# Shaping a minibinder against an O-methyltransferase

Our target was an O-methyltransferase from Chloroflexota.

Target sequence: MEPRIAEVIAELEARARRERAGEITEPRMWALHPDAARFLHVLIQAIRATRLLEIGTSFGYSTLWLADATRPNGGRVITCEISAERAAAARETLERAGLADIVEIVVGDAEETIPQLSGPFDFVFIDADKPRYPLFLDLVLPKLLPGSVVVADNILSHAEAVASYVKRVREDPALETITVPIGSGLEITLKVG

Starting binder: MRESNRKRLREFIKLFKDLQKDSKNSEDFREAFRALLRFLARKLGMSNDELEDLLDFFDDWDN

Here is the predicted structure of the unmutated complex.
Amino acid sequence: MEPRIAEVIAELEARARRERAGEITEPRMWALHPDAARFLHVLIQAIRATRLLEIGTSFGYSTLWLADATRPNGGRVITCEISAERAAAARETLERAGLADIVEIVVGDAEETIPQLSGPFDFVFIDADKPRYPLFLDLVLPKLLPGSVVVADNILSHAEAVASYVKRVREDPALETITVPIGSGLEITLKVG
Amino acid sequence: MRESNRKRLREFIKLFKDLQKDSKNSEDFREAFRALLRFLARKLGMSNDELEDLLDFFDDWDN
């Protein structure tokens, strides 16, 4: 990882620690756990993903990890964020890291913006509005190919809110899925059909 | 024809070994990585024999 990127990541991780300590109350980043971020970074490189979709940009912390992981593959990231304020902060983050050239931030409600995106995507990361995870899955599925990977965050930390999503992916014969107990818990799903 | 897939998974194992050095002692990380190796083997079309060899290599790493 380039020092420039690592420095921006370290700054955001320091802010995330302050948020968890109660030192920052608004706006909260709700950053992905660093261990989960490193795990996704390795996963993206291992599958050589090049067409990434993120649902939930926030301040761009996970977006940095996705963009850095796909850059050696010649890939790009599309990331959806409903808050214009958060999207602007994420743009600044990506510019400071030198990764803005391979990231497109789409501002708006993902329910409305995802249908307008051209697929296919080979990697999808869902990390926004836990009760709507099943909706987001249904919107992205038509834009996937067999072999595409979908990852959902917070599966263990927010088990009640995501229970319908976990059931949905476990019961679908076109999907193969595993729960990975890293960070707040990741559900990793493969489209087989 | 699948040699590039084996090379990717060897690189992935190397990266995981580096991650584990930096974490707390992590039975959770180890179990997650075994599950991910099975998952990736299916995605990459590896045989069961190739997967078992990979899992044996991973398991022997701690011994």

Every structure and outcome here reflects a computer's prediction, and none was measured in a lab.

## Round 1: A32L and A35V

With A32L and A35V, affinity for the target was predicted to fall. Both alanines sat on the binder's second helix, Ala32 against target Val180 and Ala35 just grazing target Ile178. Once they grew, the binder could not be placed reliably. Perhaps the helix lay too close to the target's strand for the extra bulk, though we can't say which swap mattered. The starting design remained the template, our best so far.

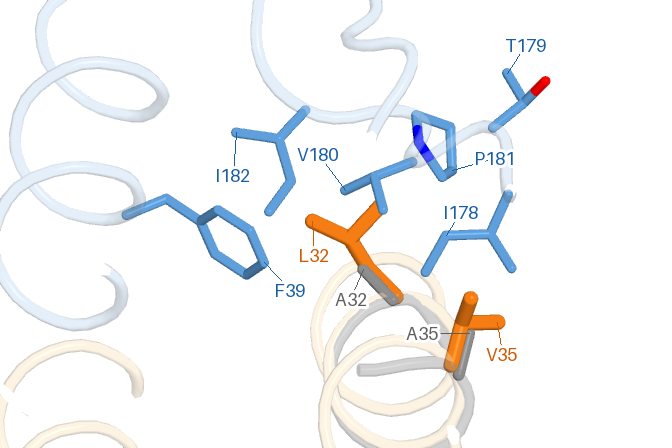
A32L and A35V laid onto the earlier pose near target Ile178 and Val180, with old side chains gray, new ones orange and target residues blue. Here and below, any dashes link polar atoms that lie close in one sampled model; the text follows the consensus of the predictions, so the two can differ.

## Round 2: A32L and K43V

When the binder acquired A32L and K43V, the modelled complex became less stable. Binder Lys43 had rested on target Ile47 and Leu190 while hydrogen bonding to the backbone of target Gly147. Valine has neither that reach nor a side-chain donor. That is a plausible cost, but no dependable pose emerged, and A32L could share the blame. We kept the template.

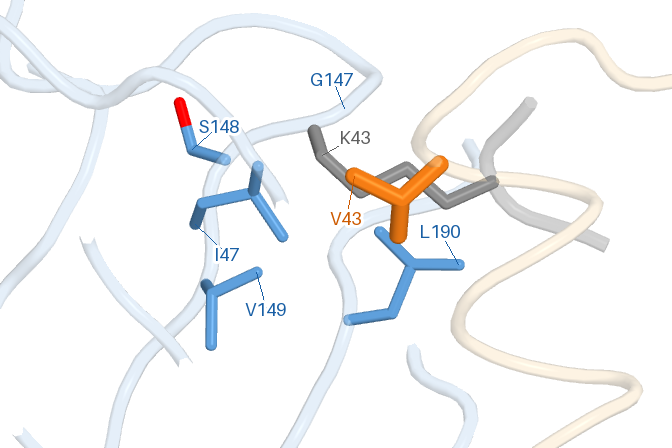
K43V beside target Ile47, Gly147 and Leu190.

## Round 3: L15I and F39P

Adding L15I and F39P was expected to weaken binding. Binder Leu15, on the first helix, had touched target Val42, while binder Phe39, on the second, covered a patch including target Val149, Ile178, Ile188 and Leu190. Proline would give up much of that cover and tends to kink a helix. It is the natural suspect, although the paired swaps and an uncertain pose leave that open. Neither was kept.

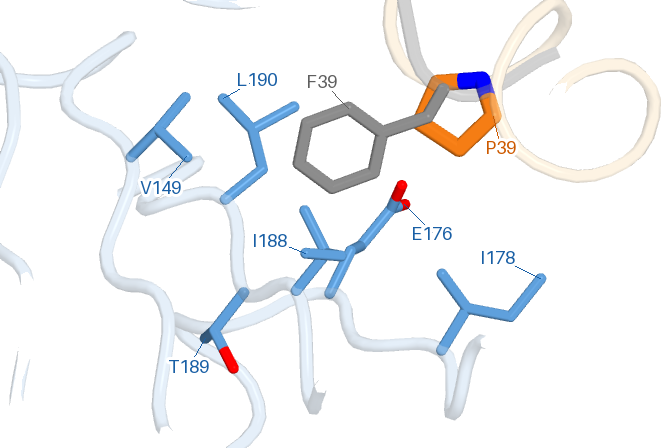
F39P facing target Val149, Ile178, Ile188 and Leu190.

## Round 4: L19F and F39L

With L19F and F39L, predicted affinity rose. On the binder's first helix, Leu19 had reached only target Arg38, whereas the new ring also met target Phe39 and Ile182. Binder Leu39 took a smaller footprint than its predecessor, on target Glu176, Thr177 and Leu190, and binder Arg42 picked up target Val192. The wider hydrophobic contact at position 19 may have helped, but the credit belongs to the pair. Both entered the template.

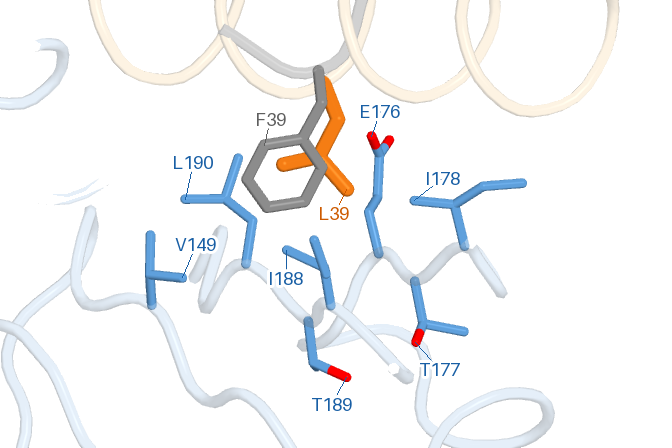
F39L among target Glu176, Thr177, Ile188 and Leu190.

## Round 5: L36F and R42H

Once the binder carried L36F and R42H, the complex was predicted to be far less stable. Binder Leu36 had nestled among target Phe39, Ile178 and Ile188, and binder Arg42 had formed a salt bridge with target Glu176. A ring might crowd the first site, and a short, mostly neutral histidine would struggle to keep the bridge. With no trustworthy pose, both ideas stayed conjecture, and the template stood.

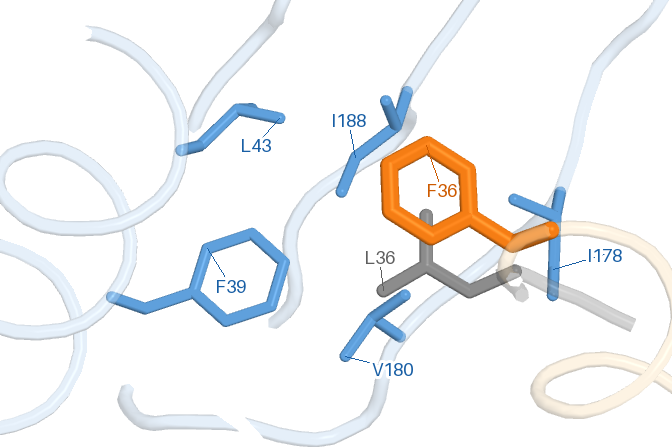
L36F near target Phe39, Ile178 and Ile188.

## Round 6: R8F and F33L

Introducing R8F and F33L made little difference to computed binding. Binder Arg8 had sat close to another positive charge, target Arg48. Phenylalanine removed that pairing and lay against target Gln45 and Ala46, while binder Leu33 found no lasting partner. Elsewhere, the binder gained packing on target Pro181 and Gly147 but lost some on Ile182 and Ile188. The gains and losses may have cancelled, and we carried neither swap forward.

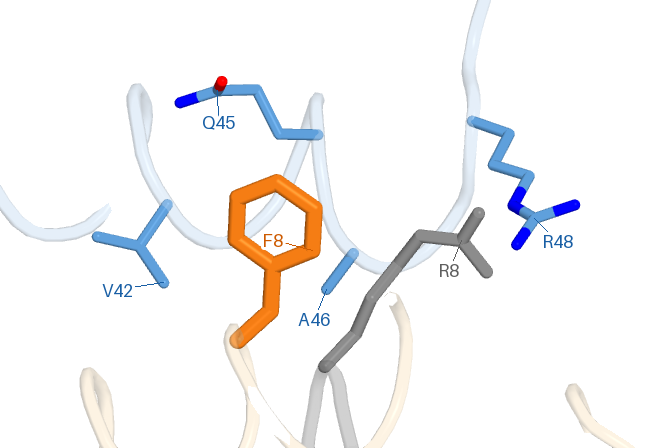
R8F alongside target Gln45, Ala46 and Arg48.

## Round 7: R42W and L44V

With R42W and L44V, expected affinity dropped. Tryptophan could not replace the salt bridge from binder Arg42 to target Glu176. Binder Leu44 had only brushed target Ala46 and Ile47, but valine is less comfortable in a helix. Either could have hurt, and the variant's position was too uncertain to tell us more. The template was unchanged.

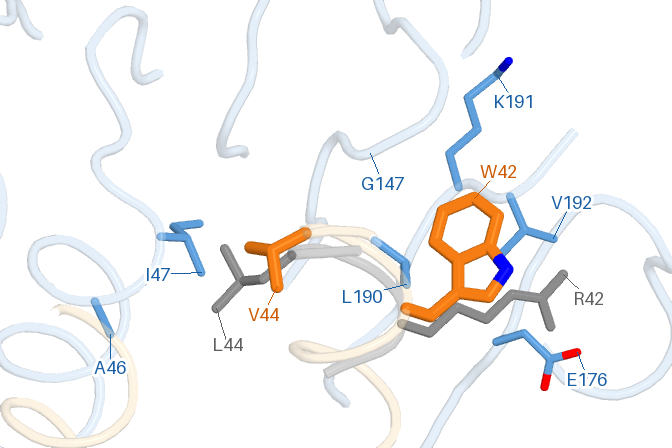
R42W and L44V with target Ala46, Ile47, Glu176 and Leu190.

## Round 8: R42K

When the binder took on R42K alone, the modelled complex became more stable. Lysine preserved the salt bridge with target Glu176 and the contacts with target Leu190 and Val192, and it now packed against Glu176 as well. Here we can credit a single swap. Presumably the slimmer side chain brought the same charge with a better fit. Lys42 joined the template.

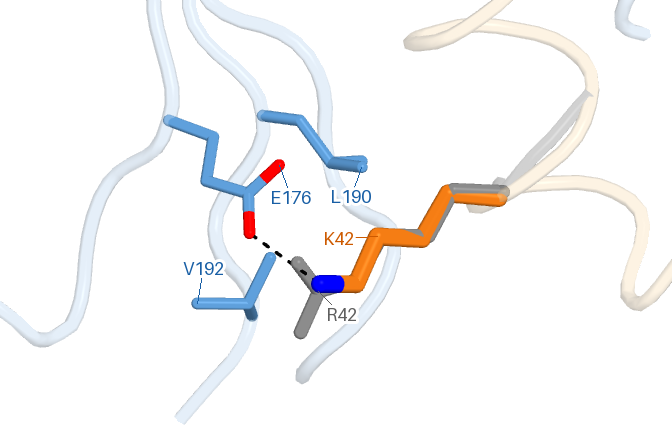
R42K next to target Glu176, Leu190 and Val192.

## Round 9: A35V and L40Y

Adding A35V and L40Y was predicted to make binding much weaker. Binder Ala35 had lain against target Ile178, and binder Leu40 against target Leu43. Both swaps put more bulk into nonpolar contacts, and tyrosine also brought a hydroxyl that is costly to bury. Crowding seems plausible, but there was no reliable pose to inspect. We set the pair aside.

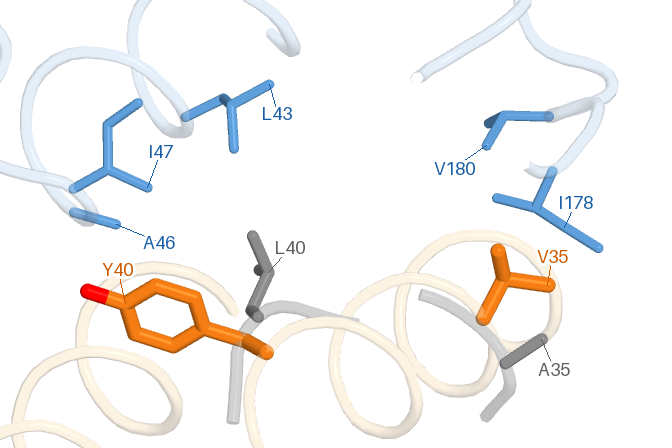
L40Y and A35V opposite target Leu43, Ile47 and Ile178.

## Round 10: L15A and L40A

With L15A and L40A, computed affinity fell sharply. Binder Ala15 still touched target Val42, but binder Ala40 lost target Leu43 and only skimmed Ile47. Packing also disappeared between binder Phe19 and target Arg38, and between binder Lys42 and target Glu176, although binder Phe12 gained target Ala46. Trimming two leucines probably left the hydrophobic interface underfilled. The template kept both of them.

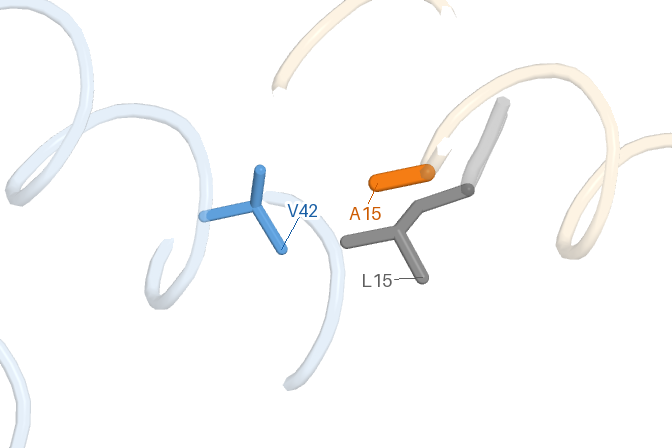
L15A beside target Val42.

## Round 11: F12L and F29L

Given F12L and F29L, the binder was predicted to form a more stable complex. Binder Leu12 held the same partners as the ring it replaced, target Phe39 and Val42. Binder Leu29 kept target Pro181 and added Ile182. Meanwhile binder Leu15 gained target Arg38 and Phe39, as binder Phe19 let go of Arg38. Smaller hydrophobic side chains may have let the helices settle more snugly, though neither swap was tested alone. Both went into the template.

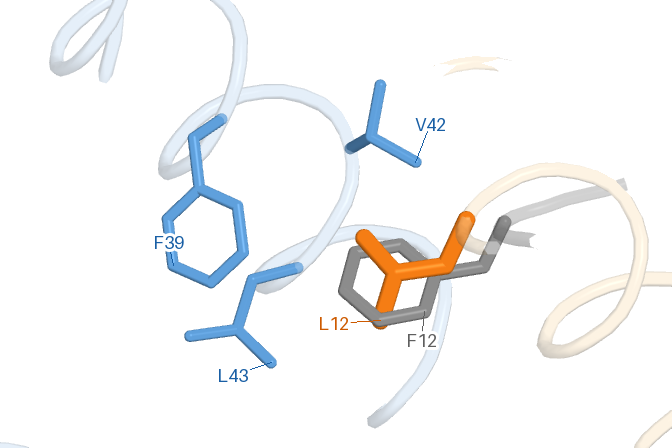
F12L against target Phe39, Val42 and Leu43.

## Round 12: L36Q and L40F

Putting in L36Q and L40F greatly weakened modelled binding. Between them, the binder's two leucines had covered target Phe39, Leu43, Ile178 and Ile188, and neither replacement held a consistent contact. The whole binder shifted, and its Lys43 lost both target Ile47 and the hydrogen bond to Gly147. A polar amide facing an oily patch, with a bulky ring one turn away, may have dislodged the helix. We stayed with the template.

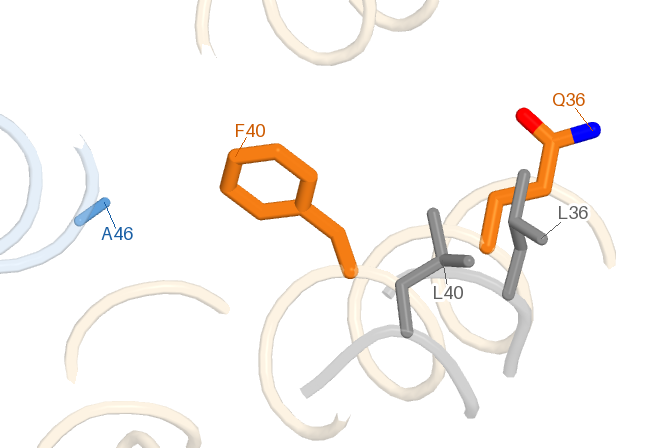
L36Q and L40F, with the old binder laid onto the new pose and target Ala46 drawn.

## Round 13: K43H

With K43H alone, predicted affinity decreased steeply. Yet histidine still touched target Ile47 and Leu190 and still hydrogen bonded to the backbone of target Gly147. It merely traded packing on target Val149 for packing on Gly147. The contacts don't explain so large a drop, though lysine's charge or flexible reach may have mattered. Lys43 stayed in the template.

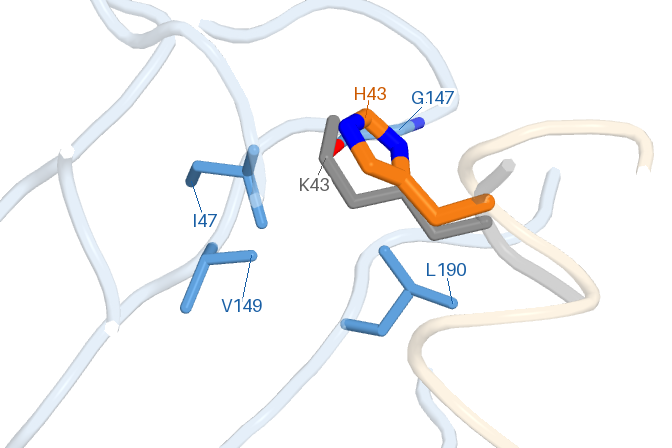
K43H among target Ile47, Gly147, Val149 and Leu190.

## Round 14: L39I and L44F

After L39I and L44F, the computed complex was about as stable as before. Binder Ile39 kept target Glu176 and Leu190, exchanging Ile188 for Thr177 and Ile178, and binder Phe44 settled on target Ile47. Binder Leu12 gained target Leu43, while binder Lys43 lost target Val149. This looked like packing rearranged without a net benefit, so the template did not move.

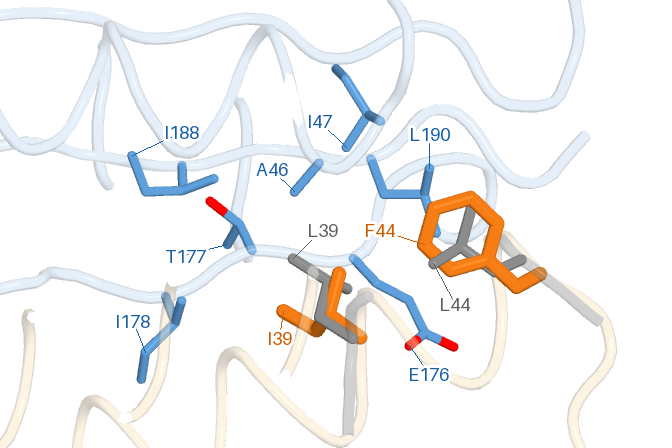
L39I and L44F near target Ile47, Glu176, Ile178 and Leu190.

## Round 15: D22Q and L36V

Adding D22Q and L36V was expected to tighten binding. Binder position 22, on the first helix, had no persistent target contact before or after. Binder Val36 only grazed target Ile178 and Val180, where leucine had packed on target Phe39, Ile178 and Ile188. So the local contacts don't account for the gain. Farther away, binder Arg8 acquired a hydrogen bond to the backbone of target Ile47, suggesting a subtle resettling. Both swaps were carried into the template.

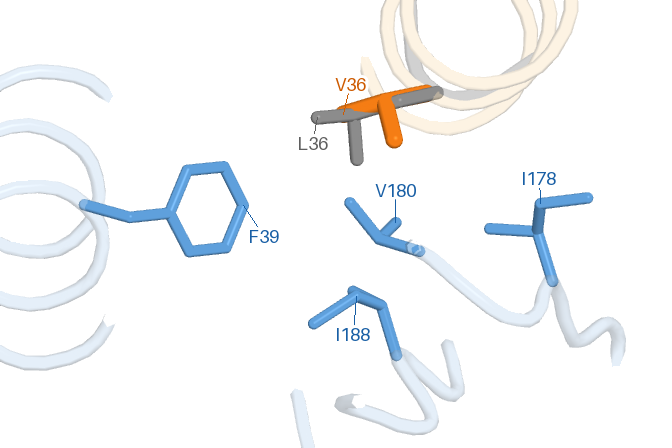
L36V facing target Phe39, Ile178, Val180 and Ile188.

## Round 16: K43H

When this newer template acquired K43H, the complex was predicted to be much less stable. This time histidine touched target Gly147 and Leu190 but lost the backbone hydrogen bond, along with target Ile47 and Val149. Binder Arg8 also lost its new hydrogen bond, and binder Leu39 left target Ile188. Two isolated tests now suggested that a short ring could not stand in for lysine's long, charged side chain. We retained Lys43.

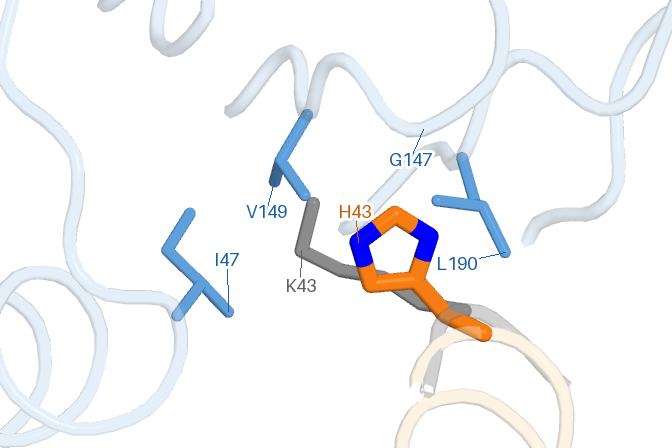
K43H beside target Ile47, Gly147, Val149 and Leu190.

## Round 17: A32G

Introducing A32G made computed binding far weaker. Binder Ala32 had lightly touched the target stretch from Ile178 to Pro181, while glycine brushed only Val180. Binder Phe33 lost target Val180, and binder Arg8 lost its hydrogen bonds to the backbone of target Ala46 and Ile47. That one methyl group may have helped seat the binder, or glycine may have loosened the helix. The template kept its alanine.

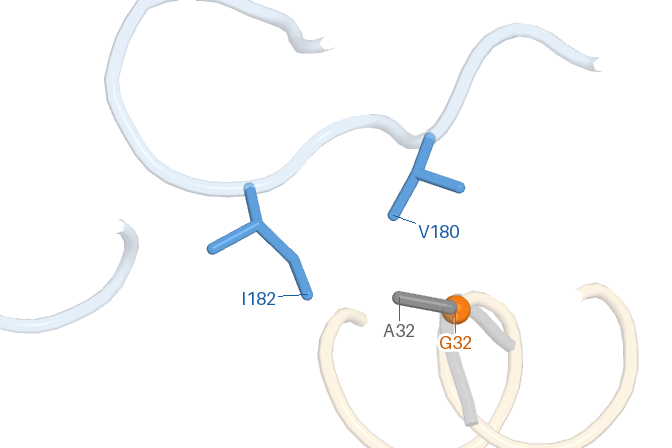
A32G near target Val180 and Ile182, with the old binder laid onto the new pose.

## Round 18: A35G

With A35G, predicted affinity stayed roughly where it was. Glycine kept only a faint contact with target Ile178, but binder Leu39 moved onto target Thr177 and Ile178, giving up Leu190. Binder Lys42 gained target Val192, and binder Lys43 lost target Val149. The neighbouring leucine may have made up for the missing methyl group. The swap was not adopted.

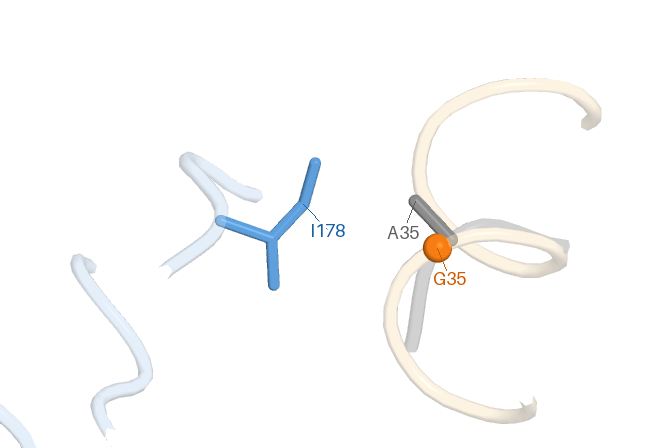
A35G next to target Ile178.

## The resulting design

The best design overall was the template from round 15, carrying F12L, L19F, D22Q, F29L, L36V, F39L and R42K. It was predicted to bind far better than the start, with a confidently modelled interface.

Final binder: MRESNRKRLRELIKLFKDFQKQSKNSEDLREAFRAVLRLLAKKLGMSNDELEDLLDFFDDWDN

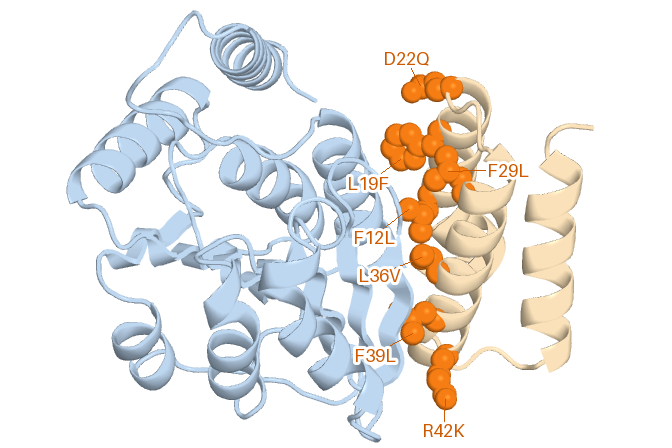
The whole final complex, with the target pale blue, the binder pale orange and side chains that differ from the start as orange spheres.

## What this target wants from a binder

So what did the predictions favor? First, they favored a hydrophobic face across two helices. Binder Leu12 and Leu15 covered target Phe39 and Val42, binder Phe19 and Phe33 met target Ile182, and binder Leu29 met target Pro181. Binder Leu39 lay on target Ile188 and Leu190, and binder Leu40 on target Leu43. Medium aliphatic side chains often suited this face, as did valine at binder position 36, though that evidence came from paired swaps.

Second, they favored two binder lysines: Lys42 for the salt bridge to target Glu176, and Lys43 for lying across target Ile47, Val149 and Leu190 to reach the backbone of Gly147. Binder Arg8 added backbone hydrogen bonds, although an earlier template tolerated its replacement. Beside the target's strand, small residues did best, with alanine at binder position 32 and alanine or glycine at 35.

The clearest things to avoid in the binder were histidine at 43 and glycine at 32, each tested alone. Paired swaps also argued, less decisively, against enlarging 32 or 35, putting proline at 39, placing phenylalanine or glutamine at 36, removing the charge at 42, or replacing the leucines at 15 and 40.